The binder, a nanobody, covers the end of a helix and the loop that follows it on a Glaciimonas protein-tyrosine-phosphatase. It is a largely polar surface, with glutamines along the helix and both acidic and basic side chains in the loop.

Target sequence: MINTILVLCLGNICRSPMAEGLFKQALPEKKIFSAGITAMVGHPADPFTIEILQQRGIDISEHRGQGLVSWMVSQADLIMTMDIAQKQYVEQKYPSAKGKVFRLGEYANSDIADPYRKDKAAFEQSYTLINAGVEEWVKRLHKIEQPVRPVKKAAHE

Starting nanobody: QVQLVESGGGLVQAGGSLRLSCAASGSSISDYNMGWYRQAPGKQREVVATSLSDGTTYYADSVKGRFTISRDNDKNTVDLQMNNLKPEDTADYYCRASEVLEVGNTRRYWGQGTQVTVSS

Co-folded model of the target and the binder:
Amino acid sequence: MINTILVLCLGNICRSPMAEGLFKQALPEKKIFSAGITAMVGHPADPFTIEILQQRGIDISEHRGQGLVSWMVSQADLIMTMDIAQKQYVEQKYPSAKGKVFRLGEYANSDIADPYRKDKAAFEQSYTLINAGVEEWVKRLHKIEQPVRPVKKAAHE
Amino acid sequence: QVQLVESGGGLVQAGGSLRLSCAASGSSISDYNMGWYRQAPGKQREVVATSLSDGTTYYADSVKGRFTISRDNDKNTVDLQMNNLKPEDTADYYCRASEVLEVGNTRRYWGQGTQVTVSS
Repeated sequence: MINTILVLCLGNICRSPMAEGLFKQALPEKKIFSAGITAMVGHPADPFTIEILQQRGIDISEHRGQGLVSWMVSQADLIMTMDIAQKQYVEQKYPSAKGKVFRLGEYANSDIADPYRKDKAAFEQSYTLINAGVEEWVKRLHKIEQPVRPVKKAAHE
Repeated sequence: QVQLVESGGGLVQAGGSLRLSCAASGSSISDYNMGWYRQAPGKQREVVATSLSDGTTYYADSVKGRFTISRDNDKNTVDLQMNNLKPEDTADYYCRASEVLEVGNTRRYWGQGTQVTVSS
């Protein structure tokens, strides 16, 4: 059972807060949080990230960047990264995380580029990739976590 | 802390207008990020508009261009002017105040809500 999902990016202001908001909307029963490998600690999410999610009814204006620390890795059942380099970094720094660290874009075999300091179109492109990744992971989590279905006797036994 | 009371809801025909007001007491709204949220039956609560303490505003795409959030510091109120209302705007509308004290420590205050019904 996956109860806790940690989403990582570099700064924790552009990509991982976006993914966190989308995961929270899709999985309201789970604990979802985000952090940065080189976080802009205390900073709100990027204005474009806030705007894009607000347009879709998701309010992350309360988000403040936080740094990745070891207890977060220990608590997480699943750790999402934006690219392969972040995955490798986390696995090297926290060997106990091996086996629970995946790219958000794993099933599309894609890395999600950092839109920081770029225009809104770059943030929209990141949103498209992040949302697709979130939807795919949510679908797979629902499939894995389906309750044991009662065996029904067929009407034609 | 801050207490919030919404008013101005009611029944209105599609295409009409309504002005919601959120009256705050106990603290100045200038210290808070303010927002209007709505919840239709069977749906999750969603943000409609926010007014951050620094003056920045954000809107849901479904209401952008039709709704306007505004502050009145003299009255300590946050209003939502709703124009060109559609049946899909039918919901309970809630005012929220929030304050980030530190990373991971946010205080939130909610009003009791006001009902908006838009008939076709």

Every structure and binding change here is computed, and none is confirmed by measurement. Numbering runs sequentially along each chain rather than by an antibody scheme.

At the start, the binder's Thr50 and Tyr58, in CDR2, meet the target helix around Gln54. Framework Val47 and Asp61 hydrogen-bond through their backbones to target Gly57 and Gln55, and framework Tyr37 bonds to target Asp59. CDR3 lies along the loop, around target Glu62. Each trial edits the incumbent, the best nanobody so far, and is compared with it.

## Trial 1: Leu52→His

With Leu52→His, affinity for the target will probably fall sharply. Leu52, in CDR2, only grazes target Ser61, yet the histidine variant cannot be placed reliably on the target. So small a contact does not explain so large a loss.

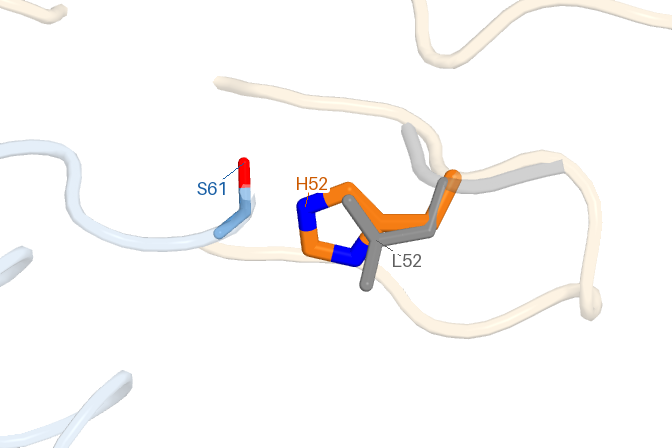
Leu52→His overlaid on the incumbent's pose near target Ser61, with the old side chain gray, the new one orange and target residues blue. Here and below, any dashes link polar atoms that lie close in one sampled model; only those that persist from model to model count as bonds in the text.

## Trial 2: Thr50→Ile

On Thr50→Ile, predicted binding suffers badly. The threonine hydrogen-bonds to target Gln54, and with isoleucine the model finds no dependable binding mode. Isoleucine keeps the branched shape but adds bulk and lacks the hydroxyl, so it probably leaves the glutamine's amide short of a partner.

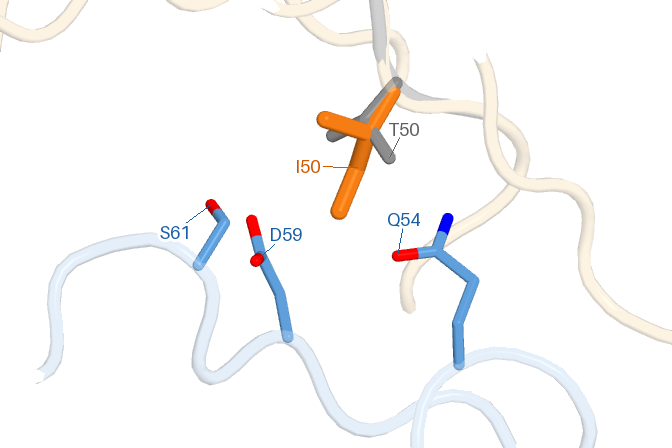
Thr50→Ile overlaid on the incumbent's pose, with target Gln54, Asp59 and Ser61.

## Trial 3: Leu52→Arg

When Leu52→Arg enters the incumbent, modelled binding is greatly weakened. The light touch on target Ser61 gives way to an uncertain pose. Two polar replacements now fare alike, so the leucine may help shape CDR2, though the contacts cannot show that.

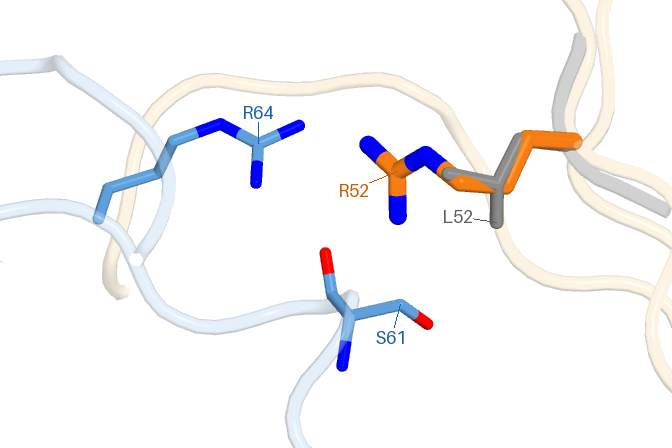
Leu52→Arg overlaid on the incumbent's pose, with target Ser61 and Arg64.

## Trial 4: Arg108→Asp

The complex bearing Arg108→Asp is likely far looser than the incumbent's. Arg108, in CDR3, lies against target Glu62 and forms a salt bridge with it. Aspartate would turn that attraction into repulsion, a plausible reason why the variant has no settled position on the target.

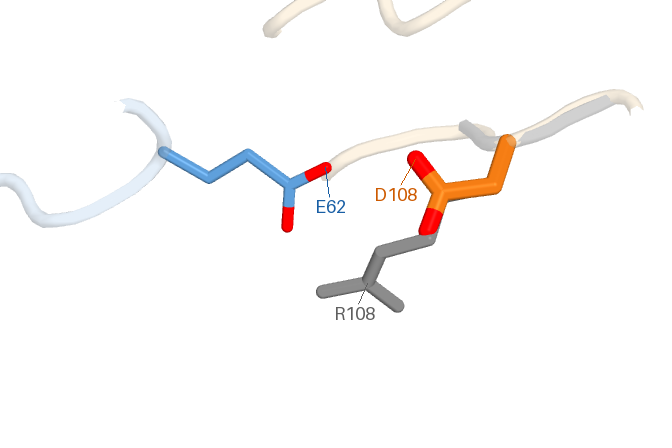
Arg108→Asp overlaid on the incumbent's pose, with target Glu62.

## Trial 5: Thr50→Arg

Introducing Thr50→Arg cuts predicted affinity steeply, and no trustworthy complex emerges. Arginine can donate hydrogen bonds, and target Asp59 is nearby, but it is much longer than threonine. I suspect it cannot fit where the short side chain meets target Gln54.

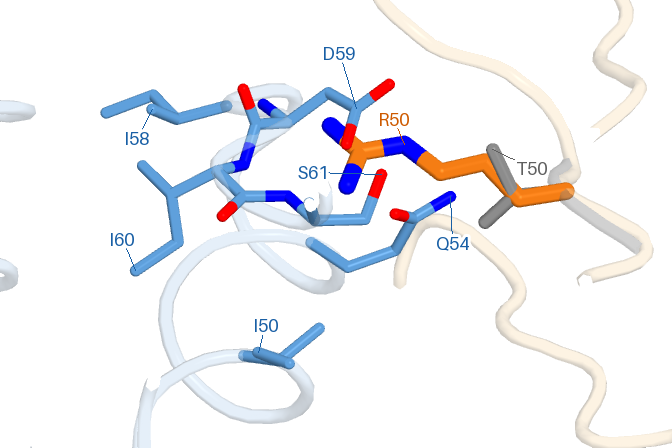
Thr50→Arg overlaid on the incumbent's pose, with target residues including Gln54, Asp59 and Ser61.

## Trial 6: Tyr58→Trp/Val103→Leu

For Tyr58→Trp/Val103→Leu, the binding outlook is strongly negative in the model. Tyr58 rests on target Ile50, Glu51 and Gln54, with its backbone bonded to Gln54, while Val103 in CDR3 leans on target Gln66. Both replacements add bulk and could crowd the interface, but the variant's placement is unclear and neither can be singled out.

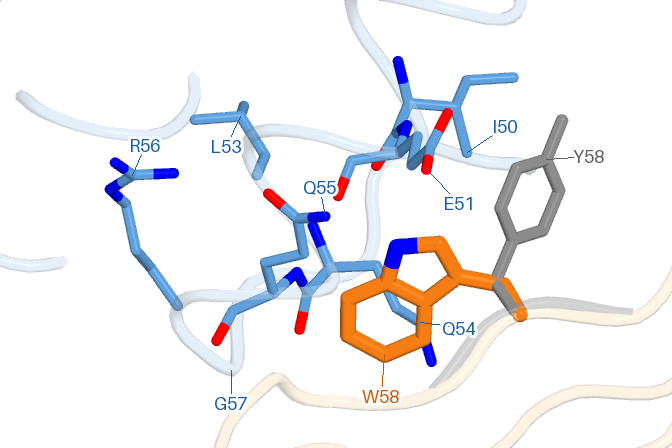
Tyr58→Trp overlaid on the incumbent's pose, with target residues including Ile50, Glu51 and Gln54.

## Trial 7: Thr50→Tyr/Val100→Thr

Given Thr50→Tyr/Val100→Thr, affinity will probably drop a long way, and the model cannot settle on a complex. Tyrosine puts a large ring where threonine bonds to target Gln54. The CDR3 edit keeps valine's shape but adds polarity where it lies against target Glu62 and Arg64. Earlier trials make position 50 the suspect, without clearing position 100.

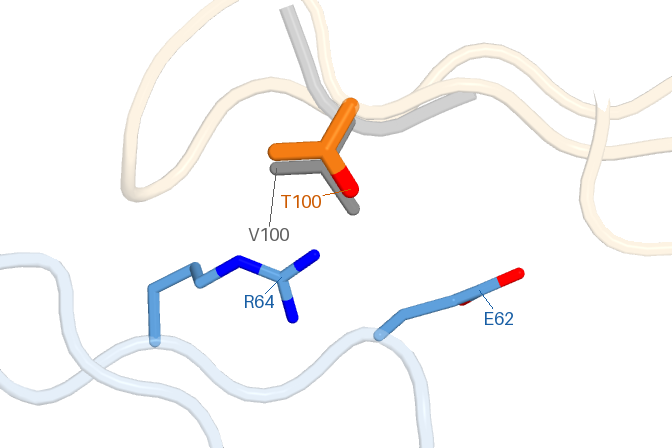
Val100→Thr overlaid on the incumbent's pose, with target Glu62 and Arg64.

## Trial 8: Asn33→Ser/Tyr58→Leu

With Asn33→Ser/Tyr58→Leu, predicted binding improves, and this design becomes the incumbent. In CDR1, serine brushes target Ser61 just as asparagine does. Leu58 keeps the backbone hydrogen bond and the contact with target Gln54, but gives up the ring's contacts with target Ile50 and Glu51. A smaller aliphatic side chain may sit more easily on the helix, although this trial cannot divide the credit between the edits.

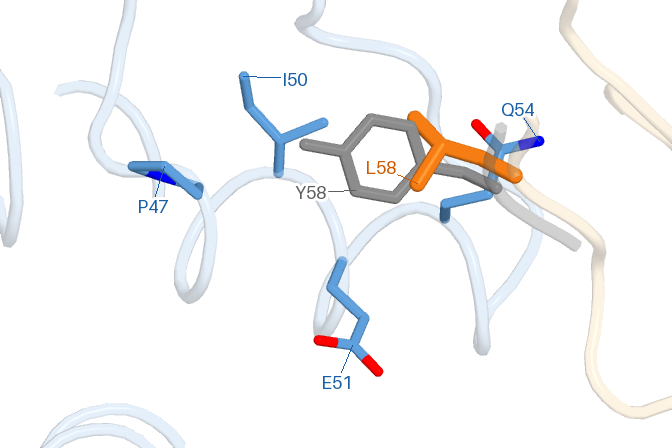
Tyr58→Leu with target Pro47, Ile50, Glu51 and Gln54.

## Trial 9: Thr50→Ser/Val100→Leu

When Thr50→Ser/Val100→Leu is introduced, computed binding is much weaker and the pose becomes doubtful. Both edits look conservative. Serine keeps a hydroxyl for target Gln54 but loses the methyl that may orient it, and leucine brings a longer side chain to target Glu62 and Arg64. Either could be responsible, so a hydroxyl at position 50 is no guarantee.

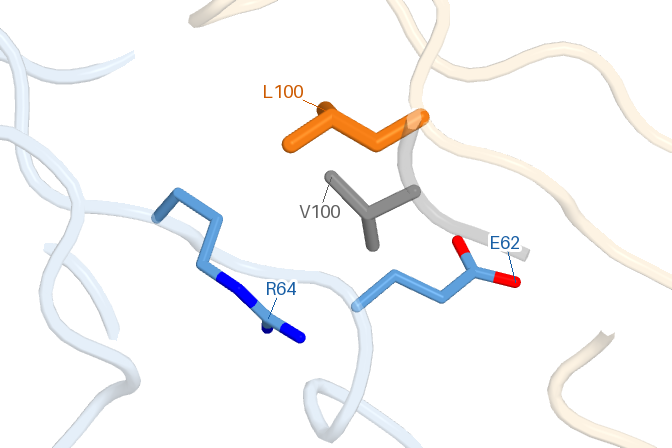
Val100→Leu with target Glu62 and Arg64.

## Trial 10: Thr50→Leu/Thr106→His

The complex carrying Thr50→Leu/Thr106→His is likely much looser, with no credible arrangement found. Leucine cannot make the side-chain hydrogen bond to target Gln54, and histidine puts a ring where CDR3's Thr106 touches target Glu62. The first edit might suffice to explain the loss, so we learn little about position 106.

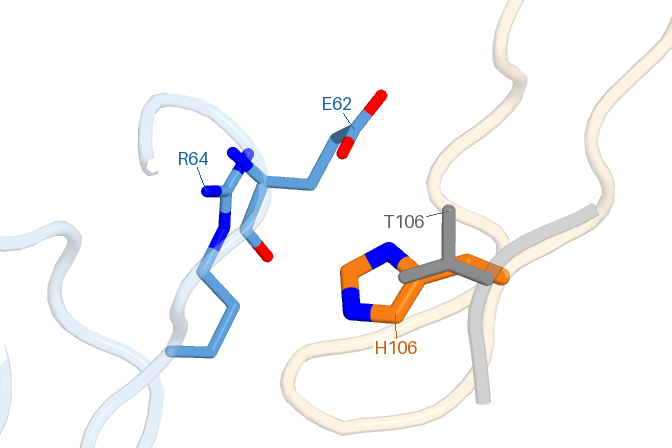
Thr106→His overlaid on the incumbent's pose, with target Glu62 and Arg64.

## Trial 11: Ser98→Arg

Introducing Ser98→Arg lowers predicted affinity severely. Ser98, in CDR3, sits against target Glu62 and hydrogen-bonds to it, whereas the arginine variant cannot be docked with any assurance. The charge is complementary, but the binder's Arg96 and Arg108 already engage that glutamate, and there is probably no room for another long side chain.

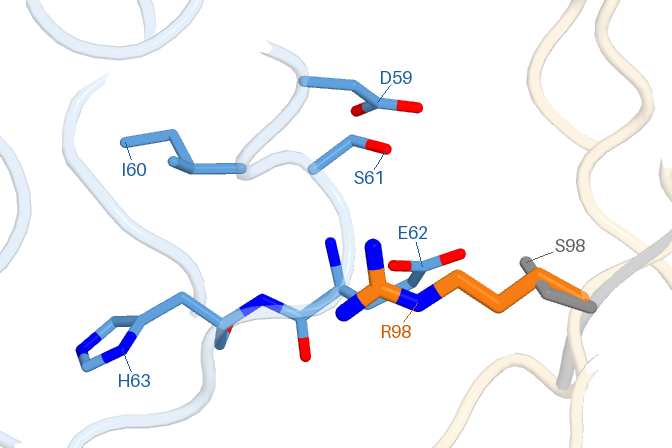
Ser98→Arg overlaid on the incumbent's pose, with target Asp59 through His63.

## Trial 12: Thr106→Ile

For Thr106→Ile, the modelled binding outlook is positive, and the edit is carried forward. Both residues lie against target Glu62, and the threonine has no hydrogen bond to the target to lose. Isoleucine keeps the branching and adds nonpolar surface, which may cover the glutamate's aliphatic stem better. Even a charged residue offers carbon to rest on.

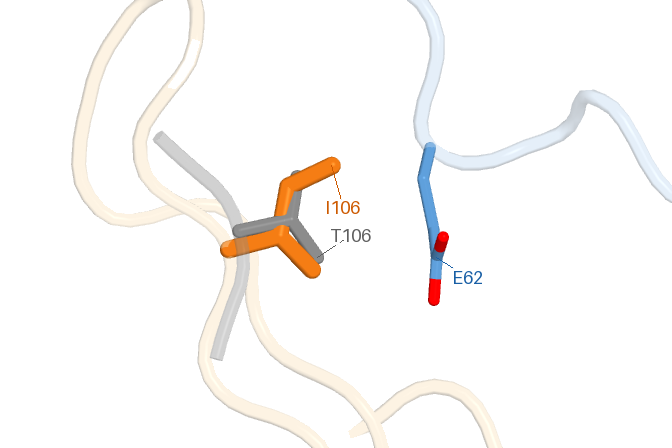
Thr106→Ile with target Glu62.

## Trial 13: Gly104→Asn

With Gly104→Asn, affinity will probably increase, and the edit joins the incumbent. Glycine, in CDR3, makes no lasting contact with the target, while asparagine hydrogen-bonds to target Gln66. Amides pair well because each can both donate and accept, and this added bond at the edge of the site is the likeliest source of the gain.

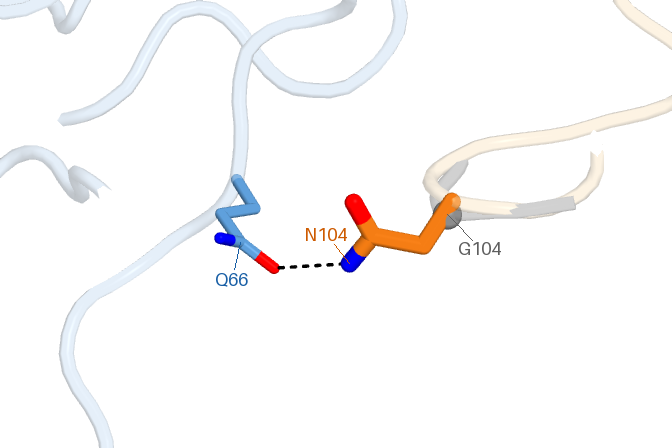
Gly104→Asn with target Gln66.

## Trial 14: Leu58→Tyr

On Leu58→Tyr, predicted binding suffers heavily. In the incumbent, leucine now touches target Glu51 as well as Gln54. Tyrosine keeps both contacts and the backbone hydrogen bond, and regains target Ile50, so lost contacts do not explain the result. Because Ser33 stays in place, this reversal isolates position 58: leucine is favored here, and probably contributes to the gain in trial 8.

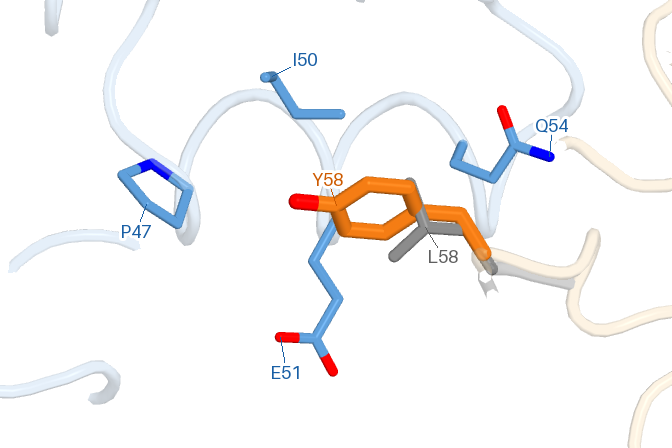
Leu58→Tyr with target Pro47, Ile50, Glu51 and Gln54.

## Trial 15: Ile106→Arg

When Ile106→Arg goes into the incumbent, modelled binding is weakened. Arginine still lies against target Glu62 but forms no salt bridge there, and the binder's Arg96 loses its own bridge to that residue. The extra positive charge seems to disturb an existing pairing without replacing it.

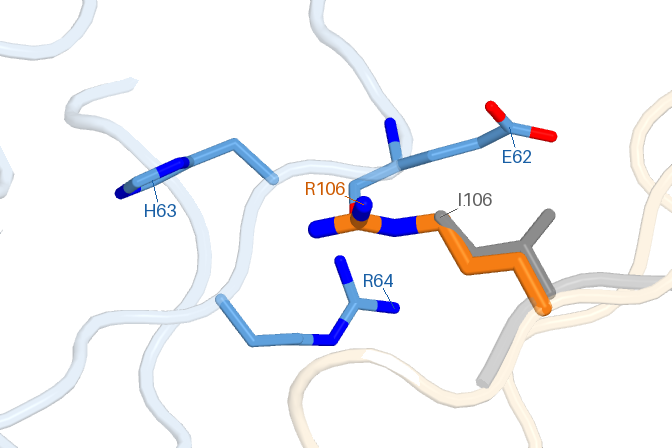
Ile106→Arg with target Glu62, His63 and Arg64.

## Trial 16: Arg96→Asn

The complex bearing Arg96→Asn is likely far looser than the incumbent's. Arg96, at the base of CDR3, forms salt bridges with both Asp59 and Glu62 of the target. Asparagine is neutral and presumably too short to span them, and the variant has no well-defined binding mode.

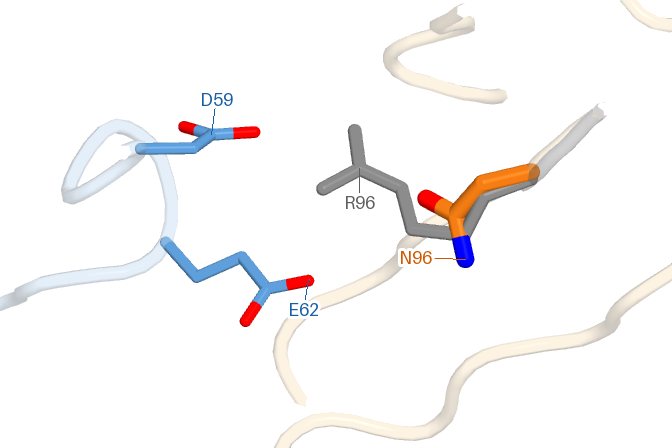
Arg96→Asn overlaid on the incumbent's pose, with target Asp59 and Glu62.

## Trial 17: Ser98→Asp

Introducing Ser98→Asp reduces predicted affinity drastically and leaves the pose unresolved. The hydroxyl that bonds to target Glu62 becomes a carboxylate, which would be expected to repel it. Taken with the arginine result, this suggests a site suited to a small, neutral hydrogen-bond donor.

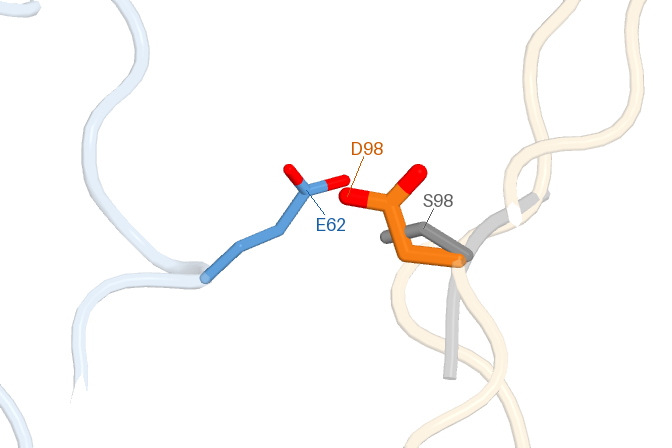
Ser98→Asp overlaid on the incumbent's pose, with target Glu62.

## The best design and what the target wants

The best design is that of trial 13, carrying Asn33→Ser/Tyr58→Leu/Gly104→Asn/Thr106→Ile. It is predicted to bind far better than the starting nanobody, with moderate confidence in the modelled interface.

Final nanobody: QVQLVESGGGLVQAGGSLRLSCAASGSSISDYSMGWYRQAPGKQREVVATSLSDGTTLYADSVKGRFTISRDNDKNTVDLQMNNLKPEDTADYYCRASEVLEVNNIRRYWGQGTQVTVSS

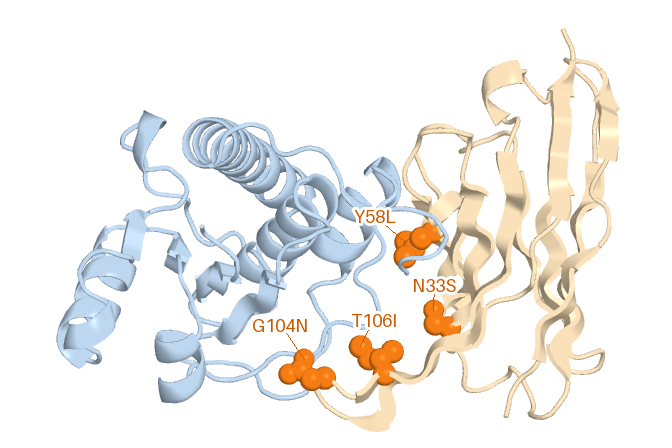
The final complex, with the target pale blue, the binder pale orange and the side chains that differ from the start as orange spheres.

The predictions favor a binder built around the target's acidic pair, Asp59 and Glu62. That means arginine at binder positions 96 and 108 for the salt bridges, serine at 98 for a close hydrogen bond, and nonpolar isoleucine at 106 against the glutamate. Along the helix they favor Thr50 bonding to target Gln54, and leucine over tyrosine at 58. At the edge of the loop, they favor Asn104 reaching target Gln66.

The framework contacts from Tyr37, Val47 and Asp61 persist but go untested. The binder's Val100 and Val103, both against target Arg64 in the final model, change only in paired edits, as does position 33, so their individual preferences remain open.

The predictions argue against acidic side chains facing target Glu62, extra arginines crowded around it, shortening the binder's Arg96, replacing its Thr50, and putting histidine or arginine in place of its Leu52. Neither an opposite charge nor a broader contact is enough by itself: the model favors side chains that fit while leaving the existing polar pairings intact.